Antibody Side Chains at the Surface of a Bacterial BolA Protein

A tyrosine projected from a helix at one side of the binding site, near a short strand and loops rich in glycine and acidic residues. The target was a bacterial BolA family transcriptional regulator, and the binder was an antibody Fv. Every structure and binding effect described here was predicted by computation, not measured.

Target sequence: MAMTIEEIEQFIITAVPDAKIEVTDMGGDGEHYSAVVTAASFKGLSRLAQHRLVYDAFGGRMGEELHALKLTTRIAE

Starting design: VH: EVQLQESGPSLVKPSQTLSLTCSVTGDSITNSRLSWIRKFPGNKLEYMGYIARSGKTFYHPSLKSRISITRDTSKNQHYLQLSSVTTEDTATYYCANRNFDYWGEGTLVTVSA VL: DIVLTQSPATLSVTPGDSVSLSCRASQSVDFFLHWYQQKSHESPRLLIKYAETLESGIPSRFSGSGSGTDFTLSINSVETEDFGMYFCQQILENPSTFGGGTKLEIK

Folding the sequences together gives this model.
């Protein structure tokens, strides 16, 4: 089962509770998503560490329920 | 266990339409996307496109005017059609599942007059 | 399209050597990179998914590392069955793209 936008948002917010999240289904196919994640808890983390924090939210579901997620992270003020 | 197998003609004349079938066993094709990939002489791999679980398709931009990927869920089969072929379409054609952990055996298609 | 550049094109080794194969992307693909082995007359075999996750059934002498634009496939103590072609693939953006391959051959 491919994840819905709502499911993707829920996994991210569980891992980054202070996040503001915007998810787009690129091309409308349920296979390739884009997410913009803004959180204060990203302060002091490298871009790689910010991305790892978000991707780790999906655990073993990457490759199962979620095929691809293009990620943009931003530090909240 | 999931198995994929490509079938179709091994020789196609220029300007004709290449038509291939990917038969899937051990899983329903409505559960996952299926991709078509080809390998040219010289070991270059090209991702041709896919049909998603939703039934929506993506086609490589260079092929978009000539390619069609469809499916028949009652037969658990996917189909590739490539129109107006030239000798540059000579390749081994593969189908692969969503996770790319299962690939068909591949079928060599030669385009020759 | 995202271009993947693999190096070296050919790598000649003796069984027992440890090797590293490089894949570089023209723009970041984060962790959305797969590695494959393909022997003569066989289909590609998935080795490593999402940059570093070993596919079930693949020997532990294979490992992957890297993120963003620079990725490495490592083979610790090459065995005779390891000779063949190796490809990387990015799956982040359509069209998905493959590298040109590295041929691993016996010295």
């Amino acid at each position: 089962m491919a994840m819905t936008i709502e499911e993707i948002e829920q996994f991210i917010i569980t891992a980054v509770p202070d996040a503001k999240i915007e998810v787009t289904d690129m091309g409308g196919d349920g296979e390739h998503y884009s997410a913009v994640v803004t959180a204060a808890s990203f302060k002091g983390l490298s871009r790689l560490a910010q991305h790892r924090l978000v991707y780790d939210a999906f655990g073993g579901r990457m490759g199962e329920e979620l095929h691809a997620l293009k990620l943009t992270t931003r530090i909240a003020e | 266990e999931v198995q994929l197998q490509e079938s179709g003609p091994s020789l196609v004349k220029p300007s004709q339409t290449l038509s291939l079938t990917c038969s899937v066993t051990g899983d329903s094709i409505t559960n996952s996307r299926l991709s078509w990939i080809r390998k040219f002489p010289g070991n270059k791999l090209e991702y041709m496109g896919y049909i998603a679980r939703s039934g929506k398709t993506f086609y490589h931009p260079s092929l978009k005017s000539r390619i069609s990927i469809t499916r028949d869920t009652s037969k658990n089969q996917h189909y590739l059609q490539l129109s107006s072929v030239t000798t540059e379409d000579t390749a081994t054609y593969y189908c692969a599942n969503r996770n790319f952990d299962y690939w068909g055996e591949g079928t060599l298609v030669t385009v020759s007059a | 399209d995202i271009v993947l550049t693999q190096s070296p094109a050919t790598l000649s080794v003796t069984p027992g050597d440890s090797v590293s194969l490089s894949c570089r992307a023209s723009q970041s693909v984060d962790f959305f990179l797969h590695w494959y082995q393909q022997k003569s007359h066989e289909s590609p075999r998935l080795l490593i998914k999402y940059a570093e996750t070993l596919e079930s059934g693949i020997p532990s002498r294979f490992s992957g590392s890297g993120s963003g634009t620079d990725f490495t496939l490592s083979i610790n103590s090459v065995e005779t069955e390891d000779f063949g072609m190796y490809f990387c693939q990015q799956i982040l953006e359509n069209p998905s793209t493959f590298g040109g391959g590295t041929k691993l051959e016996i010295k």

Residues were numbered sequentially along each chain, not by an antibody convention. Binder residues carry the label VH or VL.

1. The paired changes VH p.Arg53Phe/VL p.Glu52Asp were predicted to diminish binding relative to the starting design, which was kept. VH Arg53 in CDR-H2 had rested against target Ala2, and VL Glu52 in CDR-L2 had formed a salt bridge with target Arg52. The shorter aspartate may have struggled to reach that partner, but the variant could not be placed reliably, and neither change was tested alone.

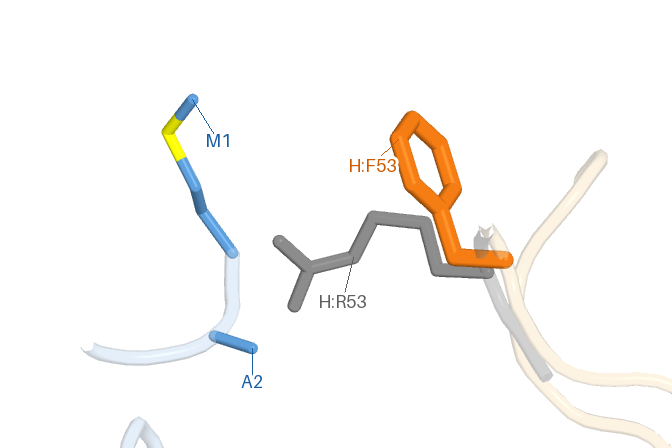
VH p.Arg53Phe beside target Met1 and Ala2, with the old side chain gray, the new one orange and target residues blue. In every panel, a dashed line is a polar contact in that particular model; the text counts only contacts that most of the models share.

2. A boost in binding was predicted for VH p.Ala52Val/VL p.Leu92Ile, which became the best design so far. The larger valine in CDR-H2 kept alanine's contact with target Asp29 and also reached Glu31. In CDR-L3, isoleucine lay against target Lys70, as leucine had. Closer packing may have outweighed a lost hydrogen bond between VH Tyr50 and target His32, though the credit could not be divided.

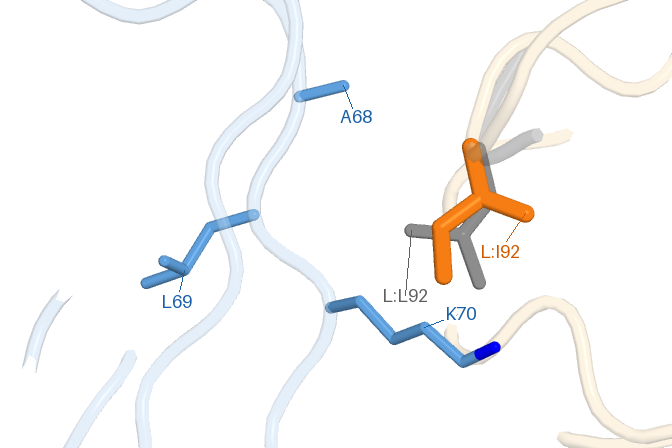
VL p.Leu92Ile with target Ala68, Leu69 and Lys70.

3. VL p.Tyr50Ala, in CDR-L2, was predicted to boost binding and was carried forward. Tyrosine had touched target Met62 and Gly63 and hydrogen-bonded to the His67 backbone; alanine touched only Met62. Several CDR-H2 contacts with target Asp29 also disappeared, but VH Arg98 gained packing against target Ala2 and Glu31, and VH Asn99 against Glu64. Removing the ring perhaps let CDR-H3 settle closer.

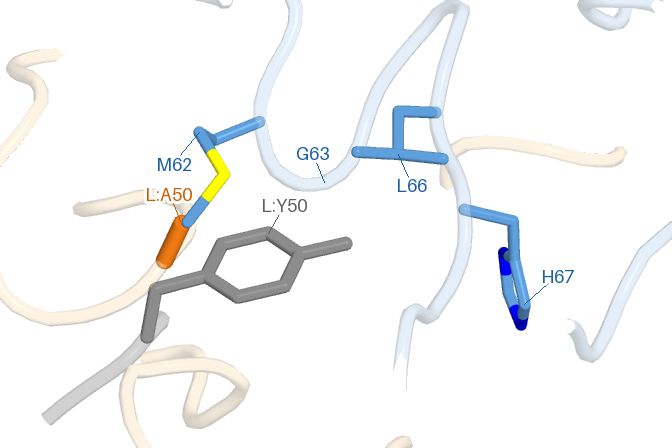
VL p.Tyr50Ala with target Met62, Gly63, Leu66 and His67.

4. Predicted binding diminished with VL p.Phe31Ile, and the change was dropped. This CDR-L1 phenylalanine had spanned Arg52 and Tyr55 on the target helix and Met62 in the following loop. Isoleucine retained only Met62, suggesting that a broad, flat ring covered the helix better than a branched chain.

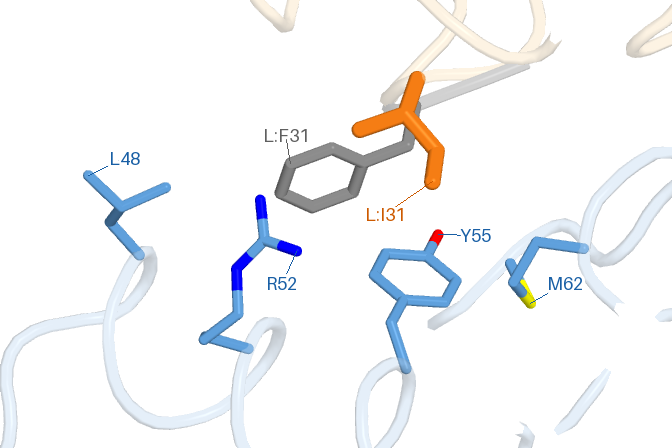
VL p.Phe31Ile with target Leu48, Arg52, Tyr55 and Met62.

5. VL p.Ala50Leu was predicted to diminish binding, so alanine stayed. Leucine found no partner beyond target Met62, and VL Phe32 lost contact with target His67, although some CDR-H2 contacts with Asp29 returned. Since both tyrosine and leucine fared worse than alanine, this position probably had little room for bulk.

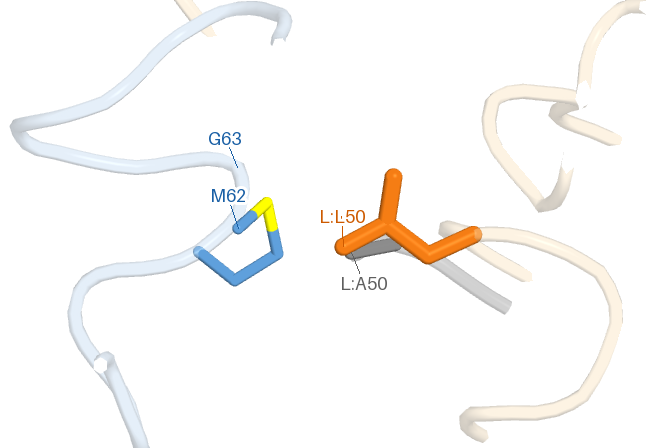
VL p.Ala50Leu with target Met62 and Gly63.

6. For VL p.Asp30Leu/p.Ile92Leu, predicted binding diminished sharply, and neither change was kept. In CDR-L1, leucine still touched target Tyr55 and reached Lys70, but it could not make aspartate's hydrogen bond to the tyrosine. Restoring VL Leu92 preserved contact with target Lys70 but gave up Leu69, which isoleucine had by then reached. Either loss could have mattered.

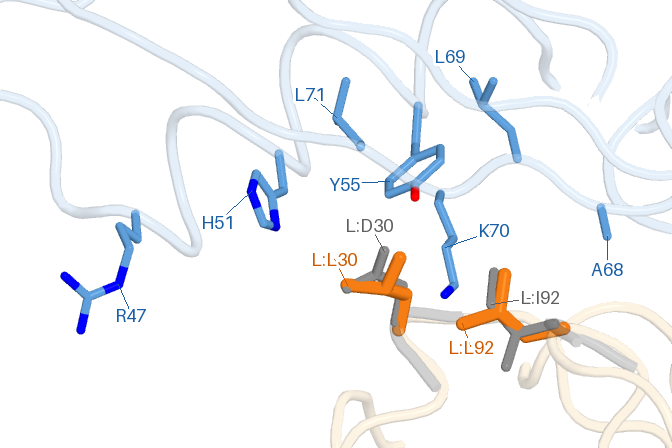
VL p.Asp30Leu/p.Ile92Leu with target Tyr55, Leu69, Lys70 and nearby residues.

7. VH p.Arg98Tyr was predicted to diminish binding greatly and was set aside. The CDR-H3 arginine had formed a salt bridge with target Glu31, donated hydrogen bonds to the backbone of Glu64 and Glu65, and touched Ala2. Tyrosine merely leaned on target Met1 and Glu64. A neutral ring evidently could not replace a charged group that tied two acidic loops together.

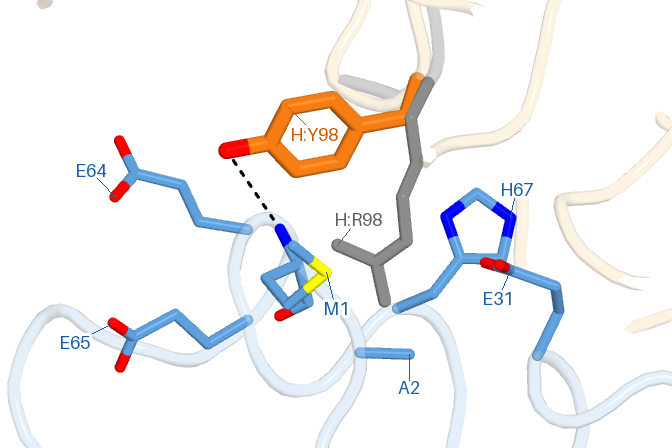
VH p.Arg98Tyr with target Met1, Ala2, Glu31, Glu64, Glu65 and His67.

8. With VH p.Arg98Gln, predicted binding again diminished greatly, and arginine was retained. No dependable arrangement emerged from which to read new contacts. Glutamine can donate hydrogen bonds but is shorter and uncharged, so both replacements pointed to a need for arginine's reach and positive charge near target Glu31.

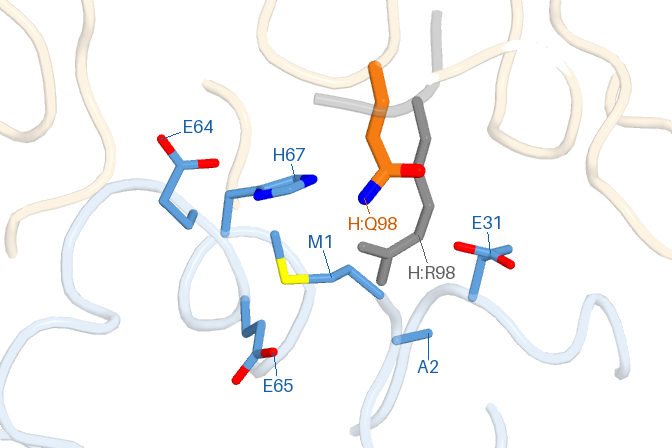
VH p.Arg98Gln with target Glu31, Glu64, Glu65 and nearby residues.

9. VH p.Ser32Asp, in CDR-H1, was predicted to boost binding and gave the next best design. Serine had no consistent partner, whereas aspartate sat near target Glu31, an ordinarily repulsive pairing. VL Phe32 gained contact with target Gly63, while VH Arg33 and Arg98 lost packing against Glu31. These contacts did not explain the improvement.

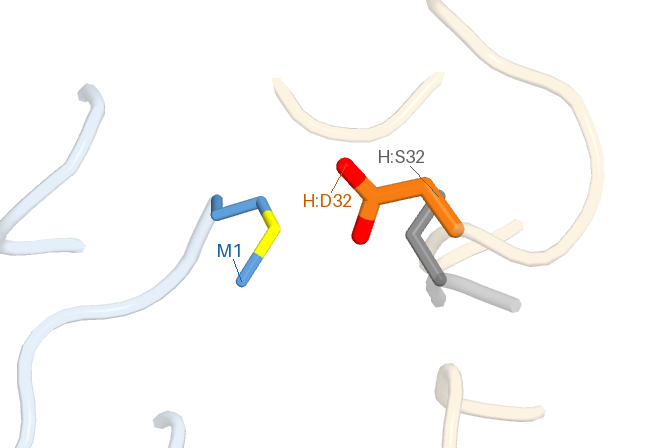
VH p.Ser32Asp with target Met1.

10. VL p.Thr53Ile left predicted binding essentially unchanged and was not adopted in this variant. The CDR-L2 threonine had made no lasting contact, and isoleucine only grazed target Gly59, Gly60 and Met62, probably burying too little surface to matter.

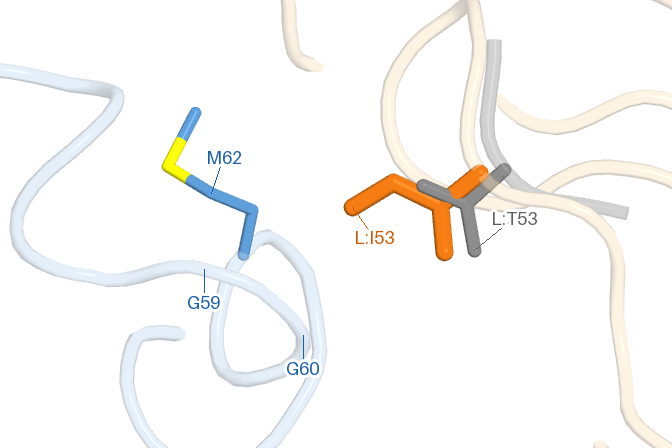
VL p.Thr53Ile with target Gly59, Gly60 and Met62.

11. The combination VH p.Thr57Ala/VL p.Thr53Ile was predicted to boost binding, and both changes were kept. Isoleucine again brushed the same loop, and neither threonine nor alanine at VH position 57, in CDR-H2, engaged the target consistently. However, VH Arg53 gained contact with target Met1, VH Phe58 met Asp29, and the VL Ile91 backbone hydrogen-bonded to target His32, which VH Tyr50 no longer touched. Because isoleucine alone had been neutral, alanine probably helped indirectly, by itself or together with it.

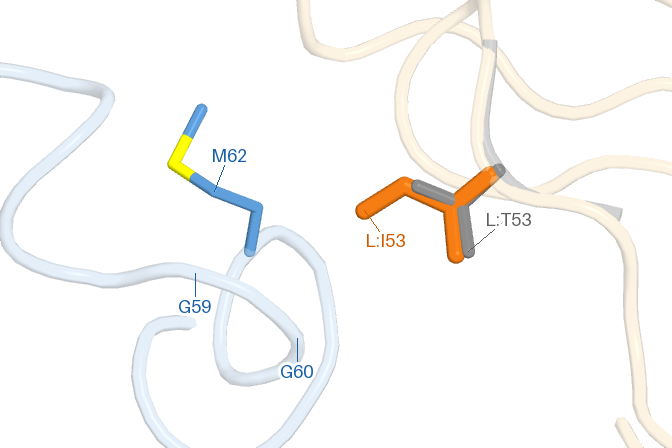
VL p.Thr53Ile, as part of the paired variant, with target Gly59, Gly60 and Met62.

12. Diminished binding was predicted for VH p.Phe58Leu/VL p.Phe31Leu, so both rings stayed. The CDR-H2 leucine still touched target Asp29, and the CDR-L1 leucine kept target Arg52 and Tyr55 while adding Met62. VH Arg53 lost target Met1, but VH Lys56 gained a hydrogen bond to the Gly27 backbone. The contacts gave no clear explanation, although leucine offers less flat surface than phenylalanine.

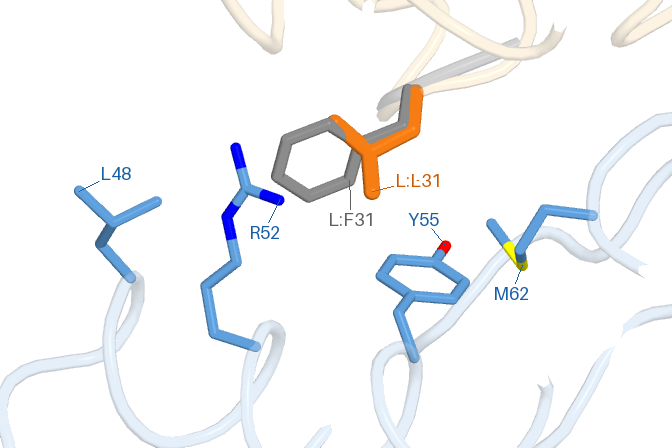
VL p.Phe31Leu with target Leu48, Arg52, Tyr55 and Met62.

13. VH p.Phe100Gly was predicted to diminish binding and was discarded. Glycine lost the contact that this CDR-H3 ring had made with target His67, and VH Asp101 came near the similarly charged target Glu64. Lost packing, repulsion and a more flexible loop could each have contributed.

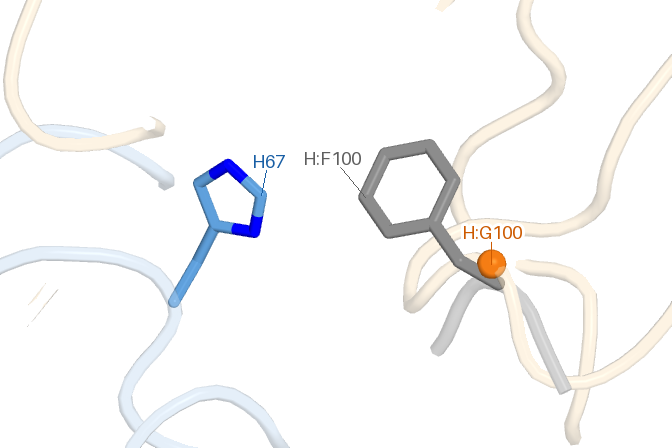
VH p.Phe100Gly with target His67.

14. VL p.Asp30Leu/p.Phe31Pro diminished predicted binding severely, leaving the best design so far in place. Aspartate had hydrogen-bonded to target Tyr55 and the Leu71 backbone; leucine only skimmed Leu48 and Tyr55. Proline touched target Tyr55 and Met62 but lost Arg52, and its rigid backbone may have distorted CDR-L1. The two effects could not be separated.

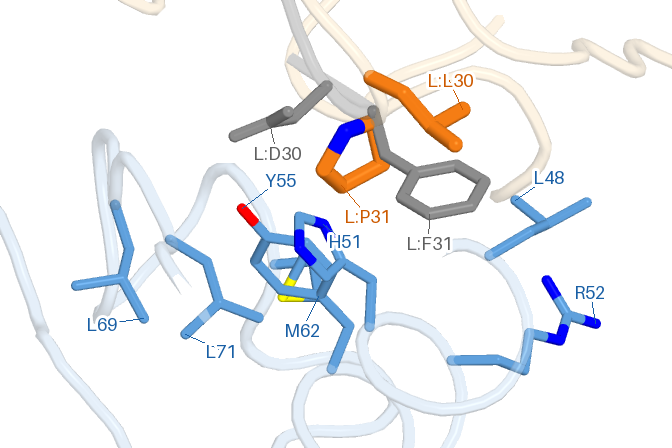
VL p.Asp30Leu/p.Phe31Pro with target Leu48, Arg52, Tyr55, Met62, Leu71 and nearby residues.

15. VL p.Asp30Phe was predicted to boost binding and was adopted. The ring gave up aspartate's hydrogen bonds but nestled against target His51, Tyr55, Lys70 and Leu71, bridging helix and strand, while VL Phe31 gained target Leu48. Broad aromatic packing apparently repaid the lost bonds. Leucine had covered less of this patch, though it was only tested alongside other changes.

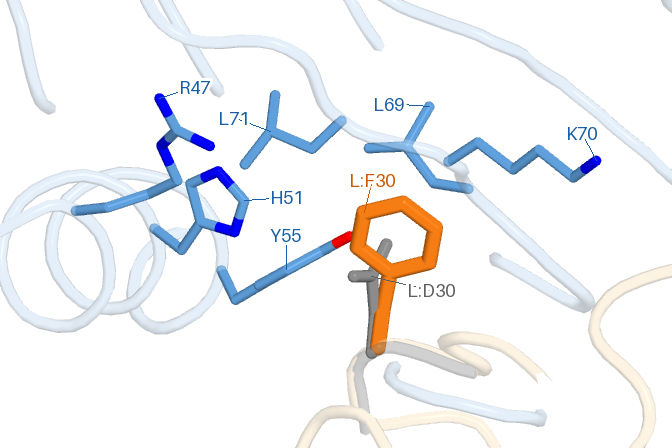
VL p.Asp30Phe with target His51, Tyr55, Lys70, Leu71 and nearby residues.

16. Predicted binding diminished steeply with VH p.Arg33Tyr, and arginine stayed. In CDR-H1 it had formed a salt bridge with target Glu31 and lain against His67. Tyrosine touched Glu31 without offering an opposite charge, and both it and VH Phe100 lacked contact with His67. As at VH position 98, the acidic loop seemed to favor a positive partner.

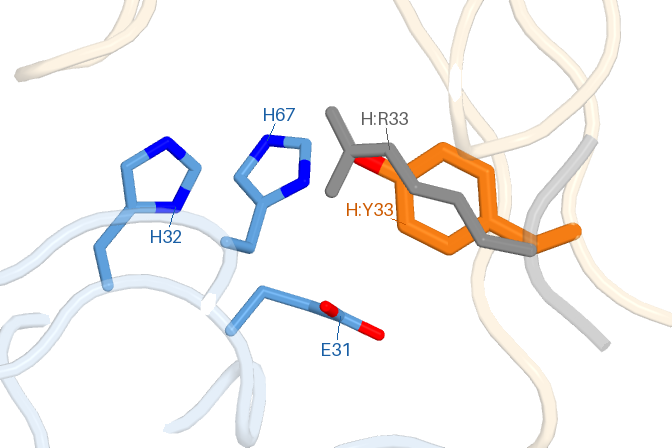
VH p.Arg33Tyr with target Glu31, His32 and His67.

The best design overall was variant 15, which combined VH p.Ser32Asp/p.Ala52Val/p.Thr57Ala with VL p.Asp30Phe/p.Tyr50Ala/p.Thr53Ile/p.Leu92Ile. It was predicted to bind far better than the starting design, with a confidently modelled interface.

Final design: VH: EVQLQESGPSLVKPSQTLSLTCSVTGDSITNDRLSWIRKFPGNKLEYMGYIVRSGKAFYHPSLKSRISITRDTSKNQHYLQLSSVTTEDTATYYCANRNFDYWGEGTLVTVSA VL: DIVLTQSPATLSVTPGDSVSLSCRASQSVFFFLHWYQQKSHESPRLLIKAAEILESGIPSRFSGSGSGTDFTLSINSVETEDFGMYFCQQIIENPSTFGGGTKLEIK

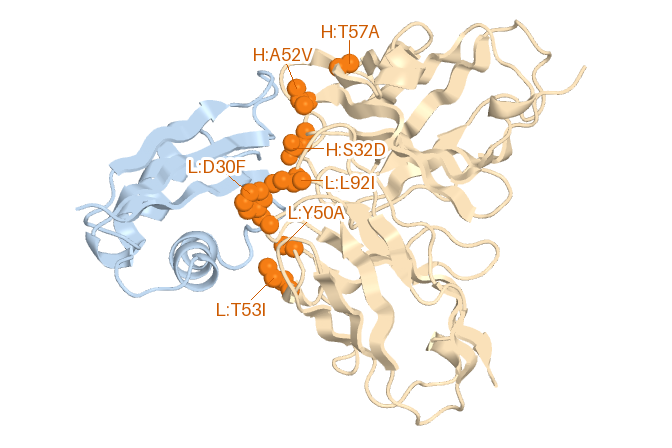
The final complex, with the target pale blue, the binder pale orange and side chains that differ from the start shown as orange spheres.

The predictions favored positive charge on one side of this site and aromatic packing on the other. VH Arg33 and Arg98 paired with target Glu31, and VH Phe100 rested against His67. VL Phe30 and Phe31 covered the helix around target Tyr55, joined by VL Phe32, which was never varied. A small residue suited VL position 50 beside target Met62. Branched side chains at VH 52 and VL 92 were favored as a pair, while the gains accompanying VH Asp32 and Ala57 had no direct explanation. Salt bridges from VL Glu52 to target Arg52, VL Glu93 to target Lys70 and VL Lys49 to target Glu64 completed the modelled interface but were not tested individually. The predictions argued against neutralizing either arginine at Glu31, adding bulk at VL 50, or removing the rings at VL 31 and VH 100.